# A nanobody against a Staphylococcus metalloregulator

An isoleucine near the end of a helix marks this site on a Staphylococcus metalloregulator, with charged and polar loops nearby. The binder is a nanobody, whose variable loops are CDR1, CDR2 and CDR3.

Target: MLTEEKEDYLKAILTHDGDRSFVSNKTLSQYLNIKPPSVSEMVSRLEKSGYVTTKPYKGVQLSEQGLTYTLDIIKKAPITRIIFN

Starting nanobody: QVQLVESGGGLVQAGGSLRLSCTASGRISDDYFMAWFRQAPGKEREFLATVSWRGGRTYYMDSVKGRFTISRDKGKNTVYLQMDSLKPEDTAVYYCTAQNIFRPGEDYWGQGTQVTVSS

Here is the predicted structure of the unmutated complex.
């Protein structure tokens, strides 16, 4: 189970089509409001753990493990009672 | 606040098709994933498919891949589930959901729409 911060990165990558294309570290920095060196460090840790792959000058893409993990968050979304008023 | 209303359910013969719609009454931001779940009597709720609101990218469970198609129309604030080649085991209440990827406590669910597939 990943930390909330790591999960936020994976979710950000997915919402920027990072399962099928690379997402730049600049895009992640701007979207998450996190400084570029911190983004680079976290992306490196996620790659070491097998959740993403990186390509120089292109950015980061979800691995199969990363995509599966991130989709599991969506599948396990908490049930919120819906009030129609 | 987001309210979701599903429609398009009903009775259909096996092999038939139905298209479910889910219209949101509030703003859906680019931080949302929209999804369809279903629940048959006596069974746990089952995730089927999701679509990112931002990019329109879709993801499916293997059980429905190739038969079901999720899509969204930002202009109509609506998500769809096209269901083809329906089987009796697809009989369930189908729920539309909206999940904010950064605020998991703000997940929204519709009331559900019944789909019944006769043999």
């Amino acid at each position: 189970m990943l930390t909330e911060e790591k999960e936020d990165y994976l979710k950000a990558i997915l919402t920027h089509d990072g399962d099928r294309s690379f997402v730049s570290n600049k895009t992640l920095s701007q979207y998450l409001n996190i400084k570029p060196p911190s983004v680079s460090e976290m992306v490196s840790r996620l790659e070491k753990s097998g959740y993403v792959t990186t390509k120089p000058y292109k950015g980061v893409q979800l691995s199969e493990q990363g995509l599966t993990y991130t989709l599991d968050i969506i599948k396990k979304a908490p049930i919120t009672r819906i009030i129609f008023n | 606040q987001v309210q979701l209303v599903e429609s398009g359910g009903g009775l259909v013969q096996a092999g038939g098709s139905l298209r479910l719609s889910c219209t949101a009454s509030g703003r859906i931001s680019d931080d949302y994933f929209m999804a369809w779940f279903r629940q048959a009597p006596g069974k746990e709720r089952e995730f089927l498919a999701t679509v990112s609101w931002r990019g329109g990218r879709t993801y499916y469970m293997d059980s429905v891949k190739g038969r079901f198609t999720i899509s969204r129309d930002k202009g109509k604030n609506t998500v769809y589930l096209q269901m083809d080649s329906l089987k009796p085991e697809d009989t369930a209440v189908y729920y539309c959901t909206a999940q904010n990827i950064f605020r998991p406590g703000e997940d929204y669910w519709g009331q559900g729409t019944q789909v019944t597939v006769s043999s």

Structures and effects are computed rather than measured, with each effect resting on a model's rating of the interface. Numbering runs sequentially along each chain, not by an antibody scheme. Each trial mutates the running best and is compared with it. Mutated residues always belong to the binder, and the partners they touch belong to the target.

## The helical face around L14 and I74

In CDR2, Y59 touches the target's L14, D19, L67 and L71 and hydrogen-bonds to D19. What does Y59S do?

It is predicted to be deleterious, and the model cannot place the binder reliably. A small polar side chain probably suits this largely leucine surface poorly.

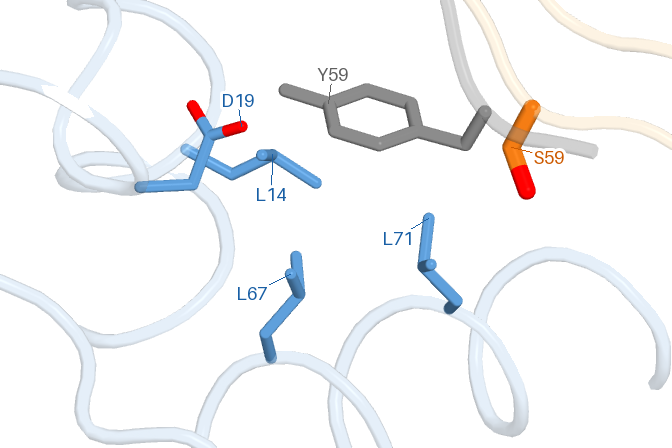
Y59S near the target's L14, D19, L67 and L71, with the old side chain gray, the new one orange and target residues blue. Dashes in these pictures mark polar contacts in a single prediction; some don't hold up in repeat predictions, and the text doesn't count them.

F33 in CDR1 lies against L14, T15 and I74, while Q99 in CDR3 touches I74 and hydrogen-bonds to its backbone. How does F33L/Q99R fare?

The pair is inferior by the score and yields no dependable pose. This trial alone cannot assign the loss to either mutation.

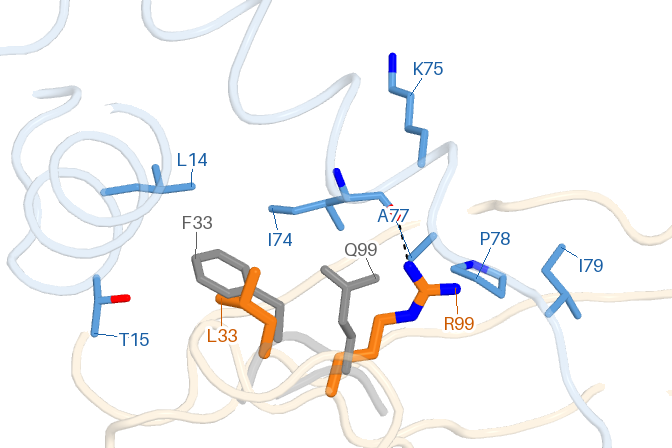
F33L/Q99R with the target's L14, T15, I74 and P78.

What follows from Q99E, which puts an acid in place of the amide bonded to the I74 backbone?

A loss is predicted, with the binding mode left uncertain. Charged glutamate cannot donate a hydrogen bond, so it probably pairs badly with backbone carbonyls at the helix end.

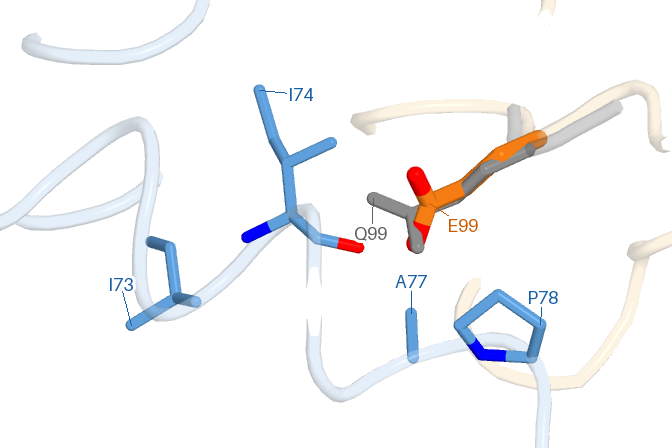
Q99E with the target's I73, I74, A77 and P78.

How does F33L alone, replacing the ring against L14, T15 and I74, compare?

It is predicted to be harmful, and no reliable pose emerges. Leucine may be too small to span this surface, which could also account for the earlier paired result.

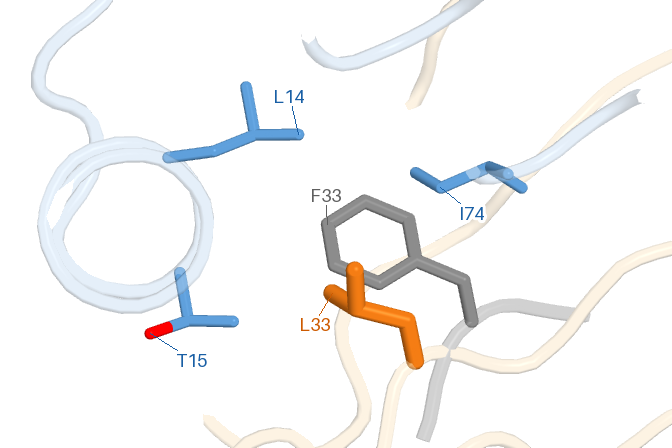
F33L with the target's L14, T15 and I74.

Y59 covers the leucine patch and bonds to D19, while D107 in CDR3 only grazes A77, P78 and T80. What comes of Y59A/D107L?

The pair is predicted to be neutral and is not kept. The pose shifts, with A59 touching only L71 and L107 meeting P78. New contacts at P78, also made by the binder's F37 and Q99, may offset the missing ring.

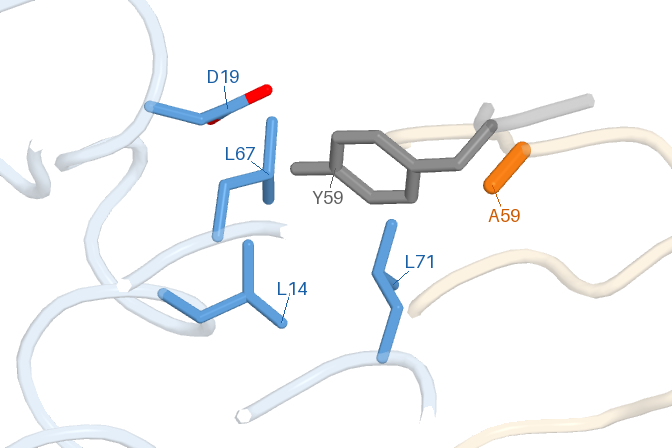
Y59A with the target's L14, D19, L67 and L71.

## The target's D17 loop and Y31

R57 in CDR2 forms a salt bridge with D17 but sits near the like-charged R20. What is the effect of R57H?

The score is essentially unchanged, so arginine stays. H57 hydrogen-bonds to D17 and R20, perhaps trading both attraction and repulsion for milder polar contacts.

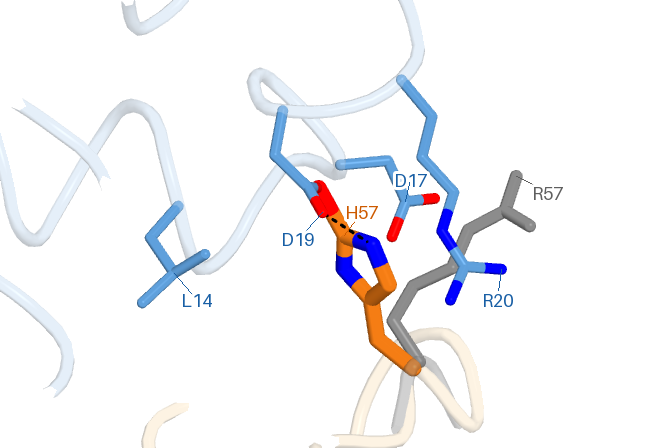
R57H with the target's D17, D19 and R20.

R54, also in CDR2, rests against H16. What happens with R54Y?

The result is a predicted loss, without a trustworthy pose. A rigid ring may fit this polar edge less well than flexible arginine.

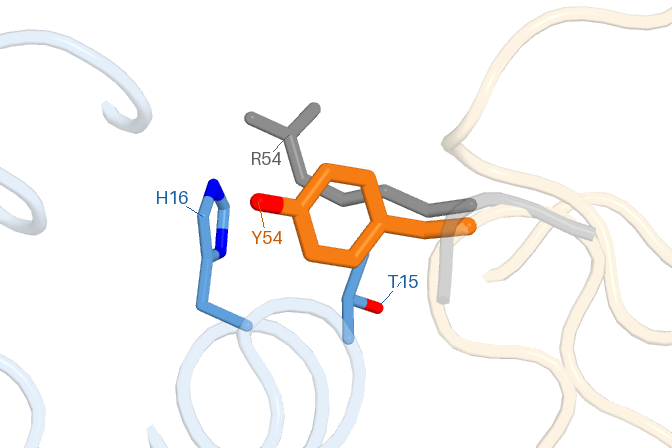
R54Y with the target's T15 and H16.

F102 in CDR3 touches D8, Y31 and L32. What does F102L bring?

It brings a predicted gain and joins the running best. L102 retains the Y31 contact, while the binder's D31 settles against Y31 and R54 bonds to the T15 backbone. The smaller side chain may let neighboring loops seat better.

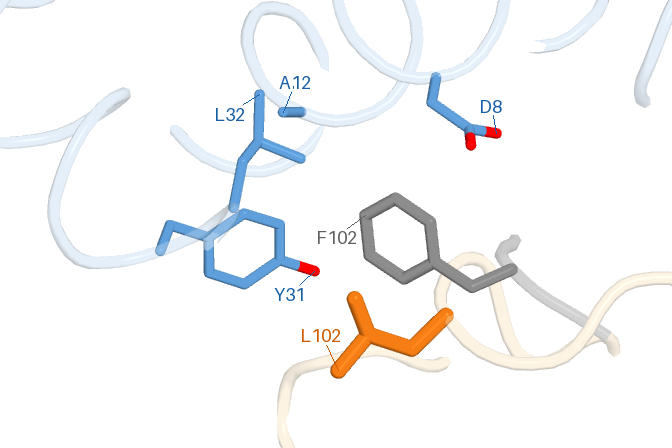
F102L with the target's D8, A12, Y31 and L32.

R57 now makes its salt bridge with D19 and still touches D17 and R20. How does R57F perform?

It is superior by the score and is carried forward. F57 contacts L14, D19, L67 and L71, while the binder's Y59 gives up L14 and its bond to D19. Covering the leucines and removing a positive charge near R20 apparently outweigh the lost polar contacts.

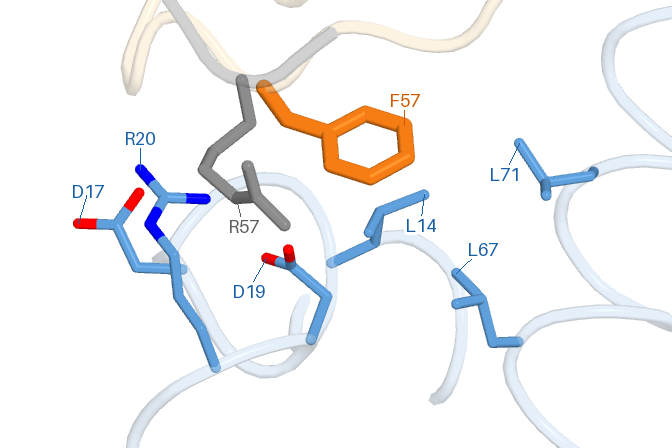
R57F with the target's L14, D17, D19, R20, L67 and L71.

The backbone of G55 in CDR2 hydrogen-bonds to R20. What is expected of G55Y?

A large loss is predicted, and the complex cannot be modelled with confidence. The loop may need glycine's backbone freedom or lack room for a ring.

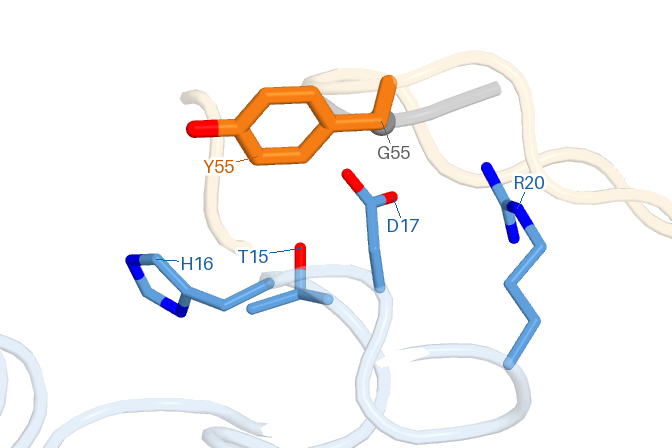
G55Y laid onto the earlier design's pose, with the target's T15, H16, D17 and R20.

## CDR3 and the target's C-terminal stretch

Q99 bonds to the I74 backbone and now touches A77, while D107 contacts P78. What does Q99R/D107S do?

The pair is predicted to be beneficial and is adopted. R99 bonds to the backbones of I74 and K76 and lies against I74 and P78, while S107 keeps the P78 contact. Arginine's hydrogen-bond donors plausibly suit the helix end, though neither mutation is tested alone.

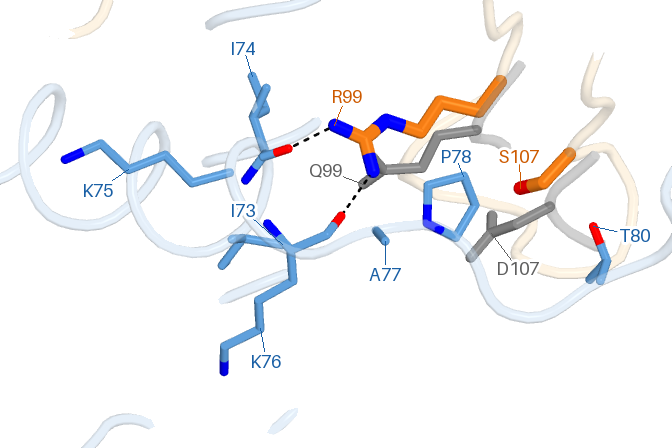
Q99R/D107S with the target's I74, K76, A77 and P78.

F57 covers the leucine patch beside D19, and Y108 in CDR3 touches I83. How does F57I/Y108E compare?

It is far inferior by the score. I57 reaches only D19, E108 has no steady partner, and the binder's R99 loses its bond to K76. Lost hydrophobic contact at either position could be responsible.

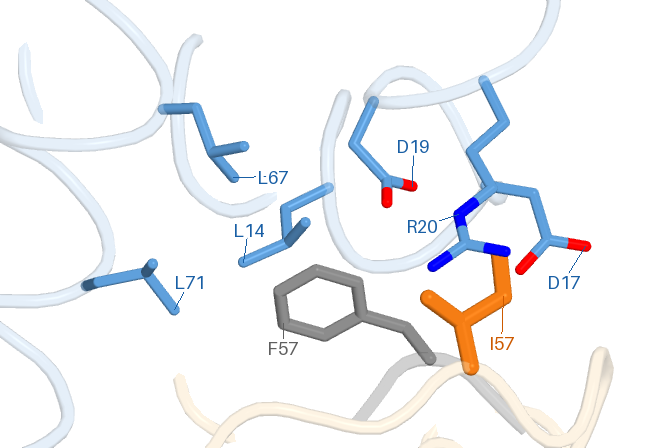
F57I with the target's L14, D19, L67 and L71.

What about Y108F, which removes the hydroxyl from the ring touching I83?

This is predicted to be harmless but is not retained. F108 only brushes I83, suggesting that the hydroxyl and close contact there matter little.

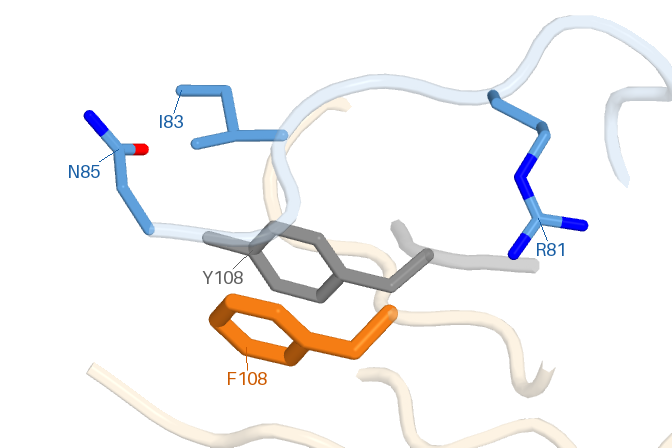
Y108F with the target's R81, I83 and N85.

I101 in CDR3 touches K11 and I74, and its backbone bonds to K11. What changes with I101M?

The prediction is neutral, so isoleucine remains. M101 keeps those contacts and adds I73, but the binder's D31 and R54 lose their contacts with T15. These changes may cancel.

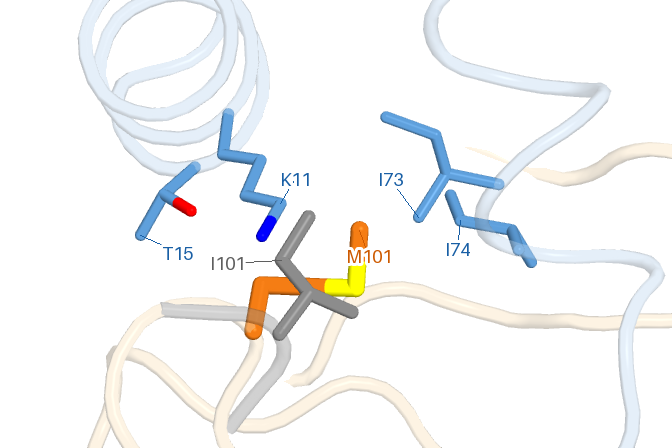
I101M with the target's K11, T15, I73 and I74.

## The binder's loops along the helical face

The binder's D31 in CDR1 touches the target's T15 and Y31 and hydrogen-bonds to Y31. What does D31N do?

It is predicted to be deleterious. N31 touches both residues but loses the hydrogen bond, probably because an amide accepts the tyrosine's hydroxyl less strongly than a carboxylate does.

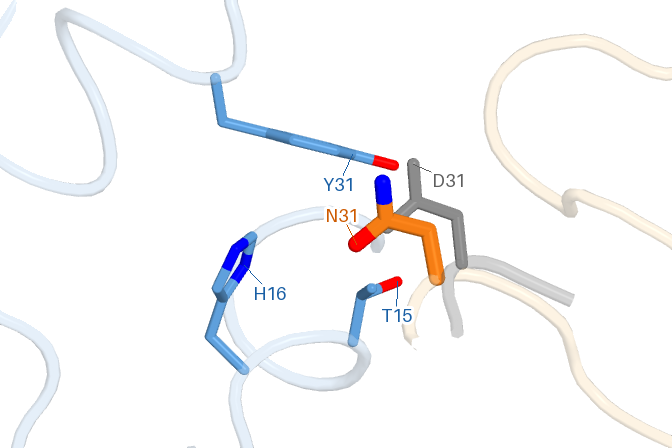
The binder's D31N with the target's T15, H16 and Y31.

R54 touches H16 and bonds to the T15 backbone, L102 meets D8, K11, A12 and Y31, and S107 contacts P78. How does R54Y/L102Y/S107E fare?

It produces a large predicted loss and no credible pose. R54Y is unfavorable alone in an earlier design, but the share of each mutation here is unknown.

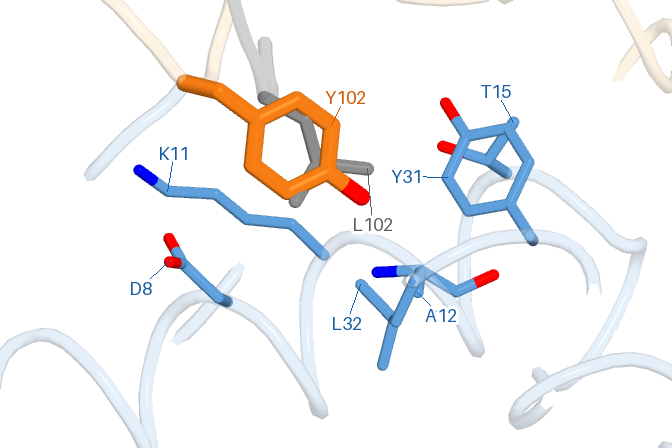
L102Y with the target's D8, K11, A12 and Y31.

Y59 now touches L71 and K75 and bonds to K75. In CDR3, N100 skims Y31, and I101 meets K11 and I74. What results from Y59F/N100I/I101L?

The combination is predicted to be helpful and becomes the running best. The mutated positions keep their partners, although F59 cannot make the bond to K75, and the binder's L102 gains L32. These contacts do not clearly explain the gain or single out a mutation.

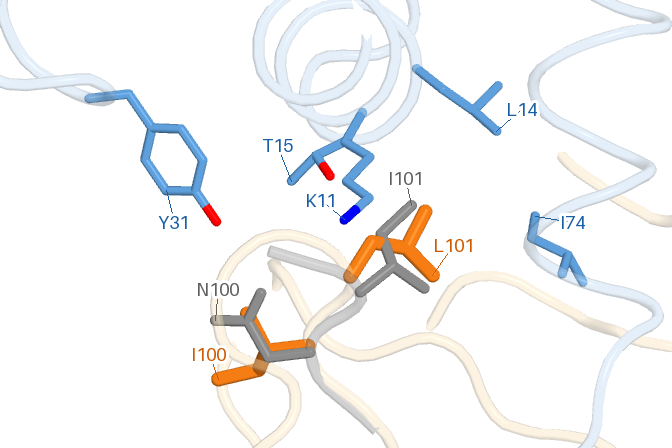
N100I/I101L with the target's K11, L14, Y31 and I74.

F57 lies against L14, D19, L67 and L71. What is the outcome of F57W?

It is inferior by the score. W57 gains a bond to D19 and contact with R20 but loses L67, so the larger ring probably fits the leucine patch less well.

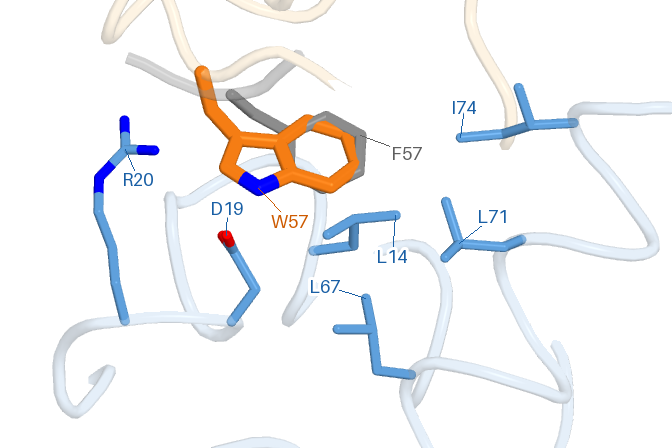
F57W with the target's L14, D19, R20, L67 and L71.

T50 in CDR2 touches I74. What does T50V do?

It is predicted to be neutral and is not kept. Similarly shaped V50 still meets I74, but the binder's F33 and R99 lose their side-chain contacts there, perhaps offsetting any benefit from the added hydrophobicity.

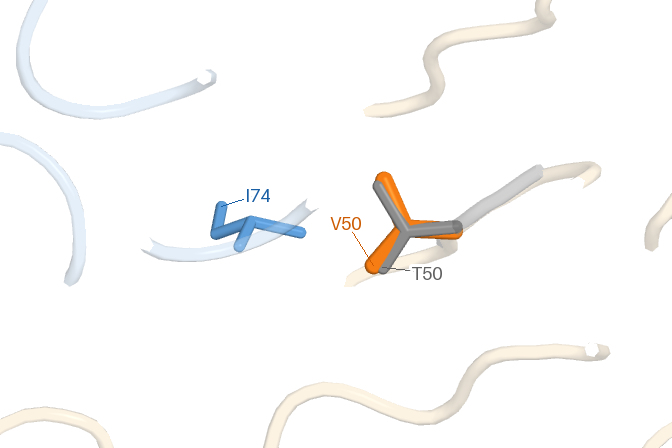
T50V with the target's I74.

## What this target wants

The overall best design carries R57F/Y59F/Q99R/N100I/I101L/F102L/D107S. It is far superior to the start by the score, and its interface is predicted with confidence.

Final nanobody: QVQLVESGGGLVQAGGSLRLSCTASGRISDDYFMAWFRQAPGKEREFLATVSWRGGFTFYMDSVKGRFTISRDKGKNTVYLQMDSLKPEDTAVYYCTARILLRPGESYWGQGTQVTVSS

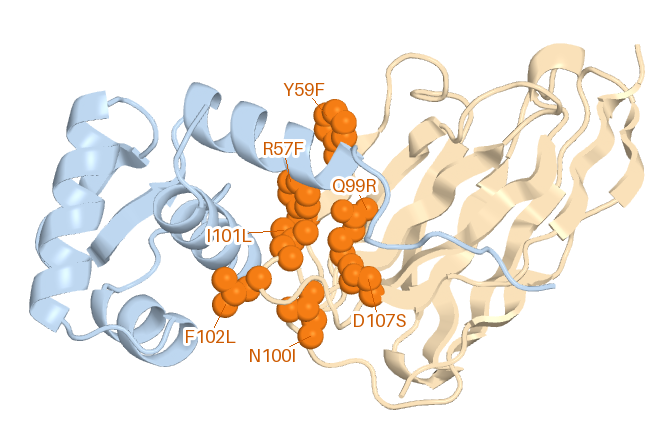
The final complex, with the target pale blue, the binder pale orange and side chains that differ from the start as orange spheres.

The predictions favor hydrophobic cover over the target's L14, L67, L71 and I74. Phenylalanine suits binder positions 33 and 57, with an aromatic ring at 59 beside L71 and K75. An aliphatic side chain at 101 meets K11 and I74, and leucine is preferred to phenylalanine at 102, by the target's Y31.

The favored polar contacts run from the binder's D31 to the target's Y31, from R54 to T15 and D17, and from the G55 backbone to R20. The binder's R99, favored together with S107, donates hydrogen bonds to the backbone of I73, I74 and K76. Framework residues F37, F47 and W109 cover the neighboring target surface from I74 to T80.

Conservative changes at binder positions 50 and 108 appear tolerated. The predictions argue against leucine at 33, asparagine at 31, tyrosine at 54 or 55, tryptophan at 57, serine at 59 and glutamate at 99, as well as the pairing F57I/Y108E.